Client: The target is the REDY-like protein HapK from Thiothrix, and the binder is a nanobody.
Target sequence: MAQIIIKYKLKAGVTREQYENWTRTTDYPTMRGLTRVARFVNYRTVRNLLSDAAPTVDYVEFFDIADMDGFLGEDMGSSTVQAVMSEFMQFVDAPEFLIAEEVV
Starting nanobody, numbered sequentially along the chain: QVQLVESGGGLVRPGGSLRLSCAASGSVSILNLSGWYRQAPGKQRELVARIFIGWLATYADSVKGRFTISRDNAKNAVYLQMNSLKPEDTAVYYCNARRVYGNEEEYWGQGTQVTVSS

This is the structural model for those sequences.
């Protein structure tokens, strides 16, 4: 099963509370409702394990995708997903989108 | 088969603007990543701007704030609005469309010349 992994920092002026409220009320219900999304979890980074430096990203998201071609071609093009992604882009700075496969 | 045709290039003074268009023919729905590349004489082709479907865009640092990519899915067209043009933007601009996952499919236009000169 393929994954999408998204990593980013919040934009200046966006609070953790504001963003995570949106995550729970909009991002999770919308994206988890898609048939091709088997799992969606957003992780807040806490700290580096071996360094006092702040983490380079504030969040890492994981989507388990059952049919990547259908997801990219159909779901990501839907008006519902475009609206959520438009809101997402208002909260986050320089997100990196990775398509990944499990090493089995 | 997909064909990409660029238009809108030309000669413009520094500080001027141009709008490039890329018209696609054929079945383009699976080509979810579109973009503009440029190549100046003697240099390697470089990414200028890229857009996923019609809303998620990224830009080369050298053009951020000056160039805007957009995609009109109904017209199967991709646009590059170029403002505040500089002599260093002089290049042949190529439209590109590709599939991001699975079997690779990638298409290039033939290019359109942009010349920024006083």
């Amino acid at each position: 099963m393929a994954q999408i992994i998204i990593k980013y920092k919040l934009k200046a002026g966006v609070t953790r509370e504001q963003y995570e409220n949106w995550t729970r009320t909009t991002d999770y219900p919308t994206m988890r409702g898609l048939t091709r999304v088997a799992r969606f979890v957003n992780y807040r980074t806490v700290r580096n394990l071996l360094s006092d430096a702040a983490p380079t990203v504030d969040y890492v998201e994981f989507f388990d995708i059952a049919d990547m071609d259908g997801f990219l071609g159909e779901d990501m093009g839907s008006s519902t997903v475009q609206a959520v992604m438009s809101e997402f882009m208002q909260f986050v700075d320089a997100p990196e989108f990775l398509i990944a496969e499990e090493v089995v | 088969q997909v064909q990409l045709v660029e238009s809108g290039g030309g000669l413009v003074r520094p500080g001027g603007s141009l709008r490039l268009s890329c018209a696609a023919s054929g079945s383009v729905s699976i080509l979810n990543l579109s973009g503009w590349y440029r190549q100046a004489p003697g240099k390697q082709r470089e990414l200028v701007a890229r857009i996923f479907i019609g809303w998620l865009a990224t830009y080369a640092d050298s053009v951020k704030g000056r160039f805007t990519i957009s995609r009109d899915n109904a017209k199967n067209a991709v646009y590059l609005q170029m403002n505040s043009l500089k002599p260093e933007d002089t290049a042949v601009y190529y439209c590109n469309a590709r599939r991001v996952y699975g079997n690779e499919e990638e298409y290039w236009g033939q290019g359109t010349q942009v010349t920024v000169s006083s």
Every structure and every verdict on binding here is computed from a modelled interface, not measured. Trial 1 makes one edit to this starting design, F52→D in CDR2. How does it fare?

Consultant: It is predicted to weaken binding by a large margin, so the starting design remains the current lead. F52 packs against L72 and M76, two hydrophobic residues on the target's helices. The model cannot place D52 with any confidence. A likely reason is that a small, charged side chain is a poor partner for a greasy surface.

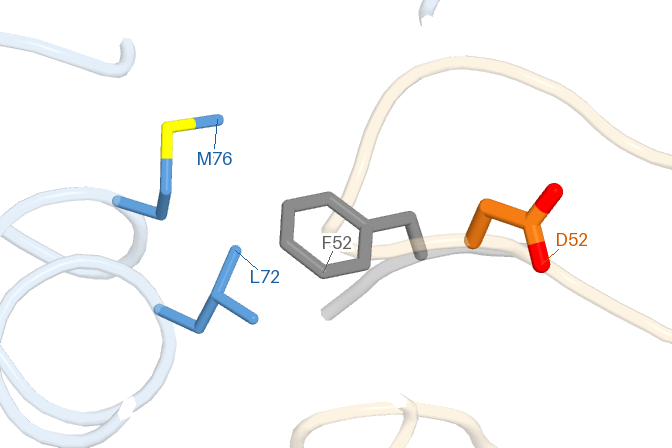
F52→D in close-up with target residues L72 and M76; the old side chain is gray, the new one orange and the target's residues blue. These views use one predicted model apiece and draw its polar contacts as dashes; the text counts only contacts that most of the models share.

Client: Trial 2 moves to CDR3 with R99→K. What does swapping one positive residue for another do?

Consultant: The computed effect is neutral, and the current lead stays as it is. R99 forms a salt bridge with the target's D69, and K99 forms one too. The positive charge is probably what counts here, more than the particular group that carries it.

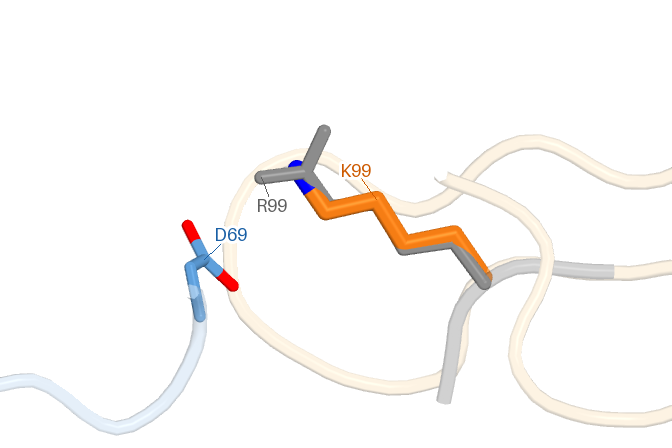
R99→K in close-up with target residue D69.

Client: Trial 3 returns to CDR2 and trims a side chain, I53→A. Does the lost bulk matter?

Consultant: Apparently not: predicted binding is about unchanged, and the edit is not carried forward. I53 packs on M76 and G77 of the target, while the smaller A53 keeps only the M76 contact. The isoleucine's extra size seems to earn little at this spot.

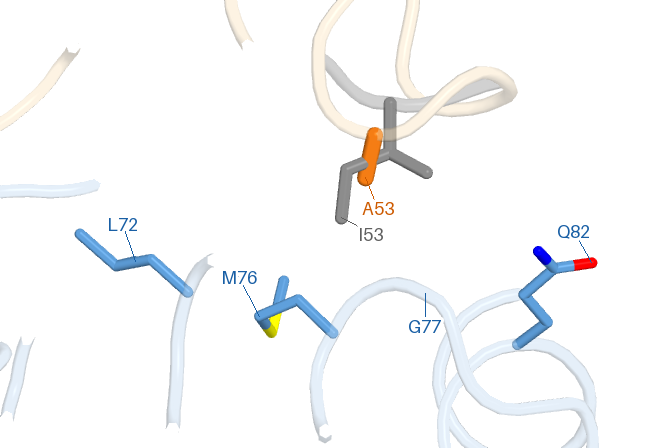
I53→A in close-up with target residues L72, M76, G77 and Q82.

Client: Trial 4 changes two neighbours in CDR3 together, V100→M/Y101→L. What happens?

Consultant: The pair is computed to be unfavorable, so the current lead is kept. In that lead, V100 packs on the target's L72, while Y101 packs on M68, I99 and E101 and also hydrogen-bonds to E101. Neither replacement gets a reliable position in the model. Leucine has no hydroxyl, so losing the polar half of tyrosine's role may contribute, but the trial cannot say which edit does the harm.

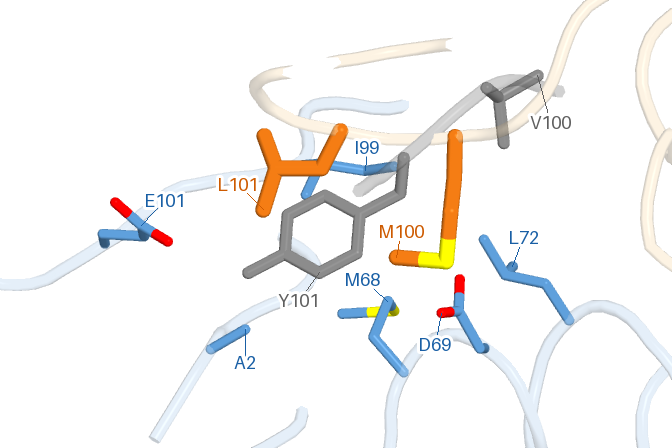
V100→M/Y101→L in close-up with target residues A2, M68, D69, L72, I99 and E101.

Client: Trial 5 goes back to position 53 in CDR2, this time with I53→H. Does a polar ring suit it?

Consultant: Yes, it is predicted to strengthen binding, and H53 becomes part of the current lead. I53 only packs on M76 and G77. The histidine side chain touches both of those and G73 as well, and it hydrogen-bonds to the backbone of the target's L72. Binder residue Y101 also gains a contact with L72. The likely advantage is that histidine can pack and hydrogen-bond at once, whereas isoleucine can only pack.

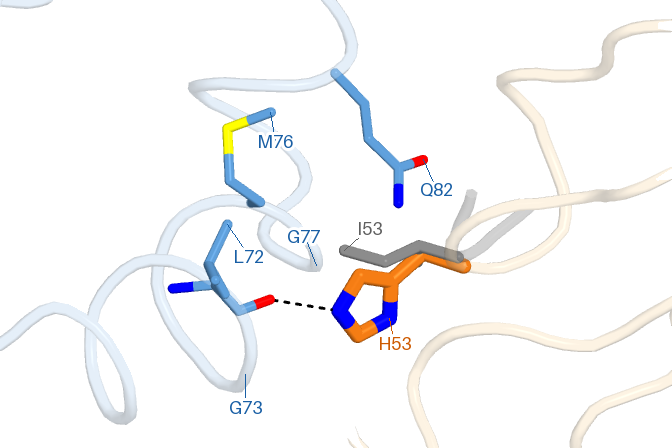
I53→H in close-up with target residues L72, G73, M76, G77 and Q82.

Client: Trial 6 edits that same residue in the current lead, H53→G. What if the side chain goes entirely?

Consultant: A predicted loss follows, and H53 stays. Its hydrogen bond to the L72 backbone disappears, along with its packing on G73, M76 and G77, and G53 makes no lasting contact with the target. Elsewhere in the binder, L56 loses its contact with target M89, and Y101 loses the one with L72. With no side chain, glycine presumably has nothing to offer in histidine's place.

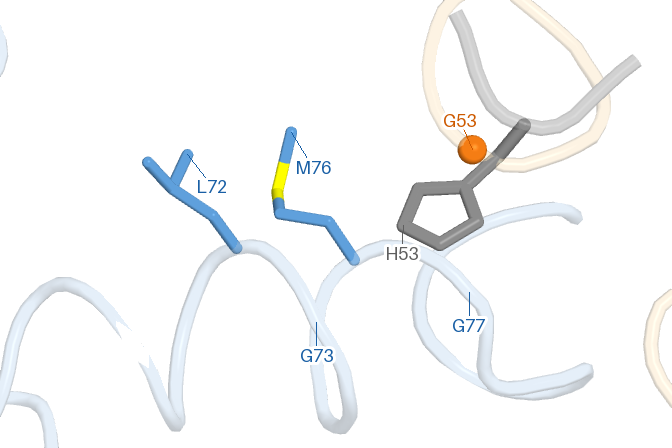
H53→G in close-up with target residues L72, G73, M76 and G77.

Client: Trial 7 replaces one hydrophobic residue with another in CDR2, F52→M. Is that a fair exchange?

Consultant: It is predicted to weaken binding, so F52 is retained. Oddly, M52 still packs on the target's L72 and M76, just as phenylalanine does, so its own contacts do not explain the drop. The changes lie around it: L56 lets go of M89, and both V100 and Y101 lose L72. Those losses may account for the result.

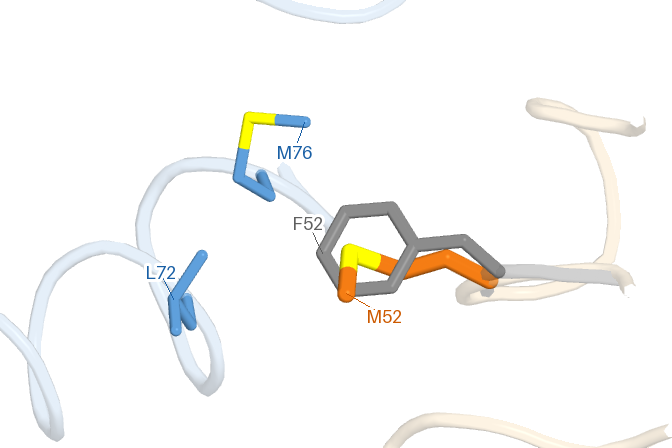
F52→M in close-up with target residues L72 and M76.

Client: Trial 8 makes two edits in CDR3, R99→D/G102→S. How does the current lead take them?

Consultant: Badly: the pair brings a large predicted loss and is dropped. R99 has its salt bridge with the target's D69, while G102 has no steady contact to lose. Neither new residue is placed with confidence. An aspartate at 99 would set negative charge against negative charge, which is a probable cause, though G102→S is not tested separately.

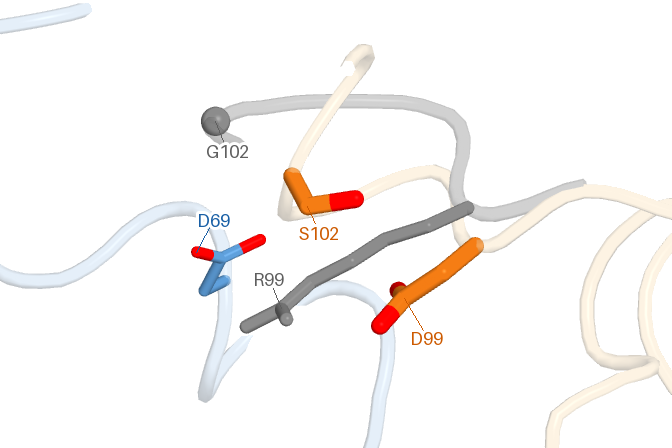
R99→D/G102→S laid onto the earlier design's pose, with target residue D69.

Client: Trial 9 is another CDR3 pair, R99→Y/Y101→Q. Can other side chains fill these two roles?

Consultant: Not according to the model, which has them weakening binding, and the current lead stands. Y99 finds no stable partner on the target, so the salt bridge to D69 is gone. Y101 gives up its packing on M68, L72, I99 and E101 and its hydrogen bond to E101; Q101 packs only on D69. Tyrosine cannot supply arginine's positive charge, and glutamine lacks an aromatic ring, so both edits may cost something. Their shares remain unknown.

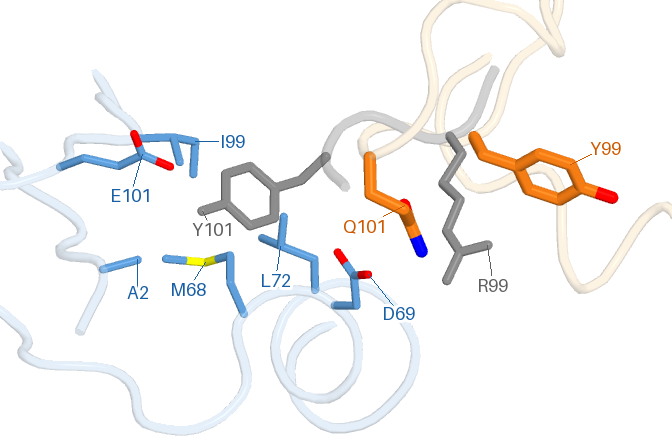
R99→Y/Y101→Q in close-up with target residues A2, M68, D69, L72, I99 and E101.

Client: Trial 10 turns to CDR1 with I30→N/N32→Y. Does this loop have anything to add?

Consultant: It does: the pair is predicted to strengthen binding by a large margin, and both edits join the current lead. Residue 30 has no steady contact with the target before or after. N32 only grazes L72 and G73, whereas Y32 packs firmly on both. V100 and Y101 give up their own contacts with L72, yet the balance is still favorable. A large aromatic side chain probably covers this surface better than a small polar one, although the two edits are never separated.

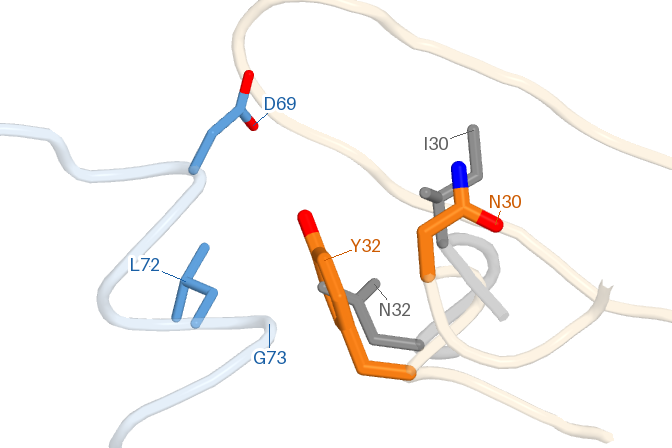
I30→N/N32→Y in close-up with target residues D69, L72 and G73.

Client: Trial 11 tries N103→G in CDR3 of this updated lead. Is that asparagine needed?

Consultant: The edit is computed to be unfavorable, so N103 stays. The contacts do not explain why. N103 makes only a marginal contact with the target's D69, while G103 gains a hydrogen bond to D69 through its own backbone. On paper that looks like an improvement, and the prediction disagrees.

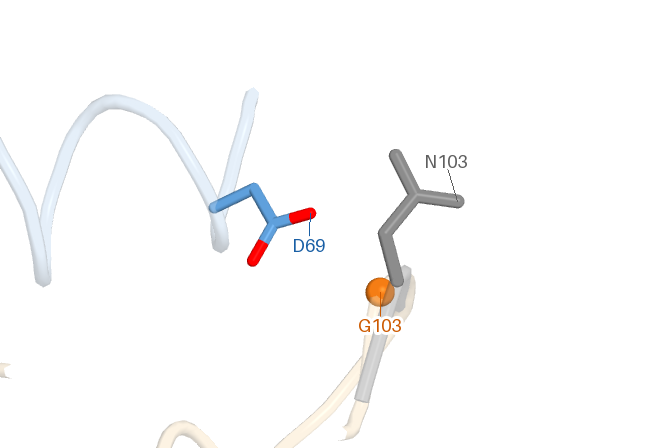
N103→G in close-up with target residue D69.

Client: Trial 12 makes a small change in CDR1, S34→T. Does it register?

Consultant: There is no clear predicted change, and the edit is not adopted. Neither S34 nor T34 has a steady contact with the target. Both are small and carry a hydroxyl, so a similar result is unsurprising.

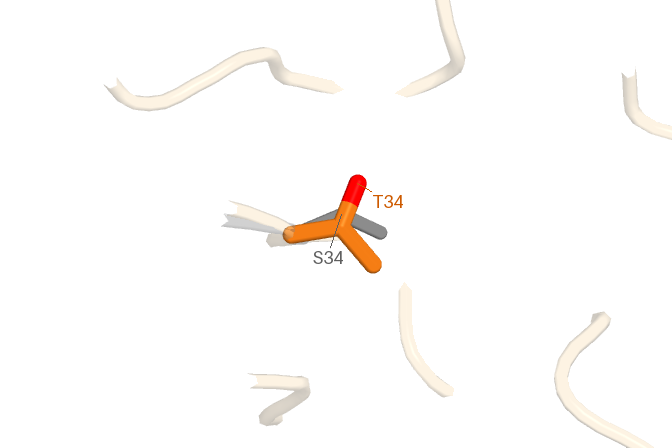
S34→T in close-up, with no target residue near enough to be drawn.

Client: Trial 13 exchanges aromatics in two loops, Y32→F in CDR1 and F52→Y in CDR2. Is the ring alone enough?

Consultant: Together they are predicted to weaken binding greatly, and the current lead is unchanged. F32 keeps G73 but loses L72. Y52 actually gains, adding L72 to its M76 packing and hydrogen-bonding to the L72 backbone, and V100 regains L72. Against that, W55 loses its hydrogen bond to the M76 backbone. These mixed contacts do not account for so large a drop, and neither edit can be singled out.

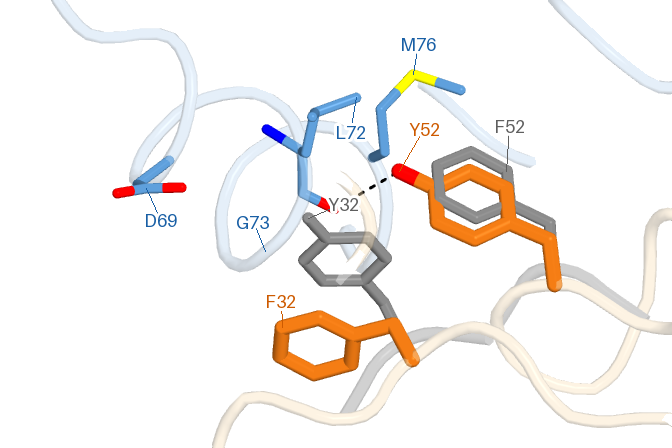
Y32→F/F52→Y in close-up with target residues D69, L72, G73 and M76.

Client: Trial 14 pairs R98→I with G102→R in CDR3. Does moving the positive charge along the loop help?

Consultant: No, it produces a large predicted loss and is left out. R102 does form a salt bridge with the target's E101, where G102 merely brushes D69, and F52 picks up L72. Residue 98 has no steady target contact in either form. Nothing in the contacts explains the fall; an added salt bridge evidently does not guarantee a better prediction.

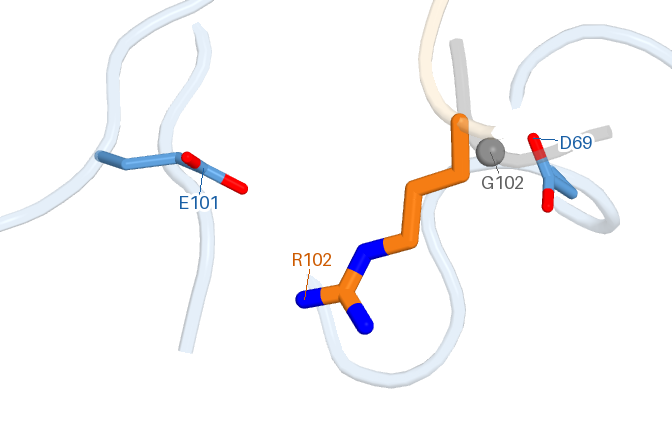
G102→R, from the pair with R98→I, in close-up with target residues D69 and E101.

Client: Trial 15 makes a single CDR2 edit, W55→D. What does the tryptophan contribute?

Consultant: A great deal, it seems, since replacing it is predicted to weaken binding severely, and W55 stays. It packs on the target's M76, Q82 and M85, and its side chain hydrogen-bonds to the M76 backbone. D55 has no dependable position in the model. Aspartate is too small and too charged to replace that broad aromatic surface, which probably explains the loss.

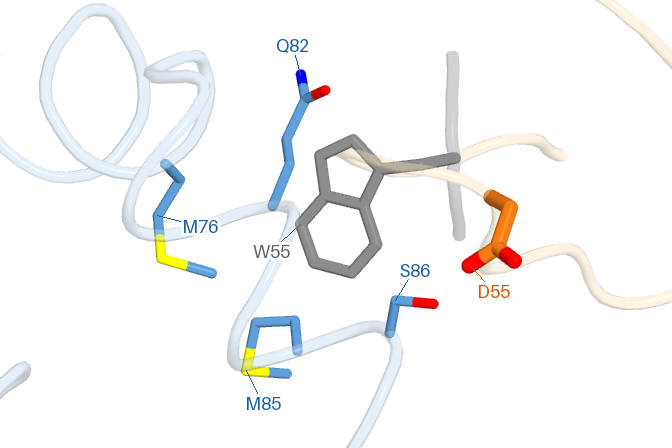
W55→D laid onto the earlier design's pose, with target residues M76, Q82, M85 and S86.

Client: Trial 16 combines Y32→D in CDR1 with H53→I in CDR2. How do they do together?

Consultant: They are computed to be strongly unfavorable, and the current lead keeps Y32 and H53. D32 scarcely reaches L72, where Y32 packs on L72 and G73. I53 holds only M76, without histidine's hydrogen bond to the L72 backbone. L56 also loses M89, although F52 gains L72 and V100 gains I99. Losing the aromatic ring at 32 and the polar one at 53 may both matter, but the pair does not divide the blame.

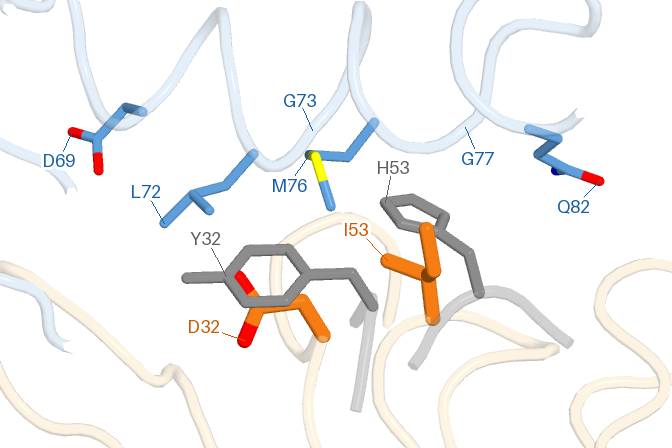
Y32→D/H53→I in close-up with target residues D69, L72, G73, M76, G77 and Q82.

Client: Which design is the overall best, then?

Consultant: It is the lead that carries I53→H and I30→N/N32→Y, with a large predicted gain over the starting design.
Final nanobody: QVQLVESGGGLVRPGGSLRLSCAASGSVSNLYLSGWYRQAPGKQRELVARIFHGWLATYADSVKGRFTISRDNAKNAVYLQMNSLKPEDTAVYYCNARRVYGNEEEYWGQGTQVTVSS

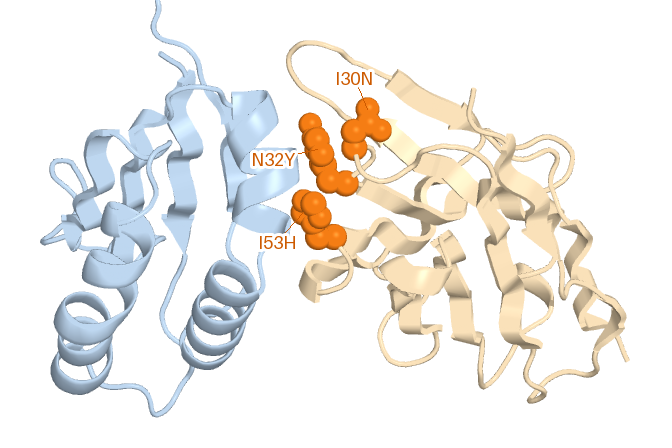
The whole final complex, with the target pale blue, the binder pale orange and the side chains that differ from the start shown as orange spheres.

Client: What does this target want from a binder?

Consultant: The predictions favor a mostly hydrophobic, aromatic surface against the helices around L72 and M76, with polar groups at a few chosen points. In CDR2, position 52 favors phenylalanine: aspartate and methionine both fall short, and tyrosine is tried only alongside another edit. Position 53 favors histidine, which packs and hydrogen-bonds, over isoleucine or glycine. Position 55 favors a broad aromatic such as tryptophan. L56 packs on M89 and F97, but it is never edited.

In CDR1, tyrosine at 32 looks valuable, though its gain arrives together with I30→N. In CDR3, position 99 wants a positive charge facing D69, and lysine serves about as well as arginine. Y101 combines packing with a hydrogen bond to E101, and both pairs that replace it lose ground.

The main thing to avoid is an acidic side chain at 52 or 55, and probably at 99 or 32, where the evidence comes from pairs. Extra polar contacts deserve caution too: the new ones at 102 and 103 come with worse predictions, for reasons the contacts do not show.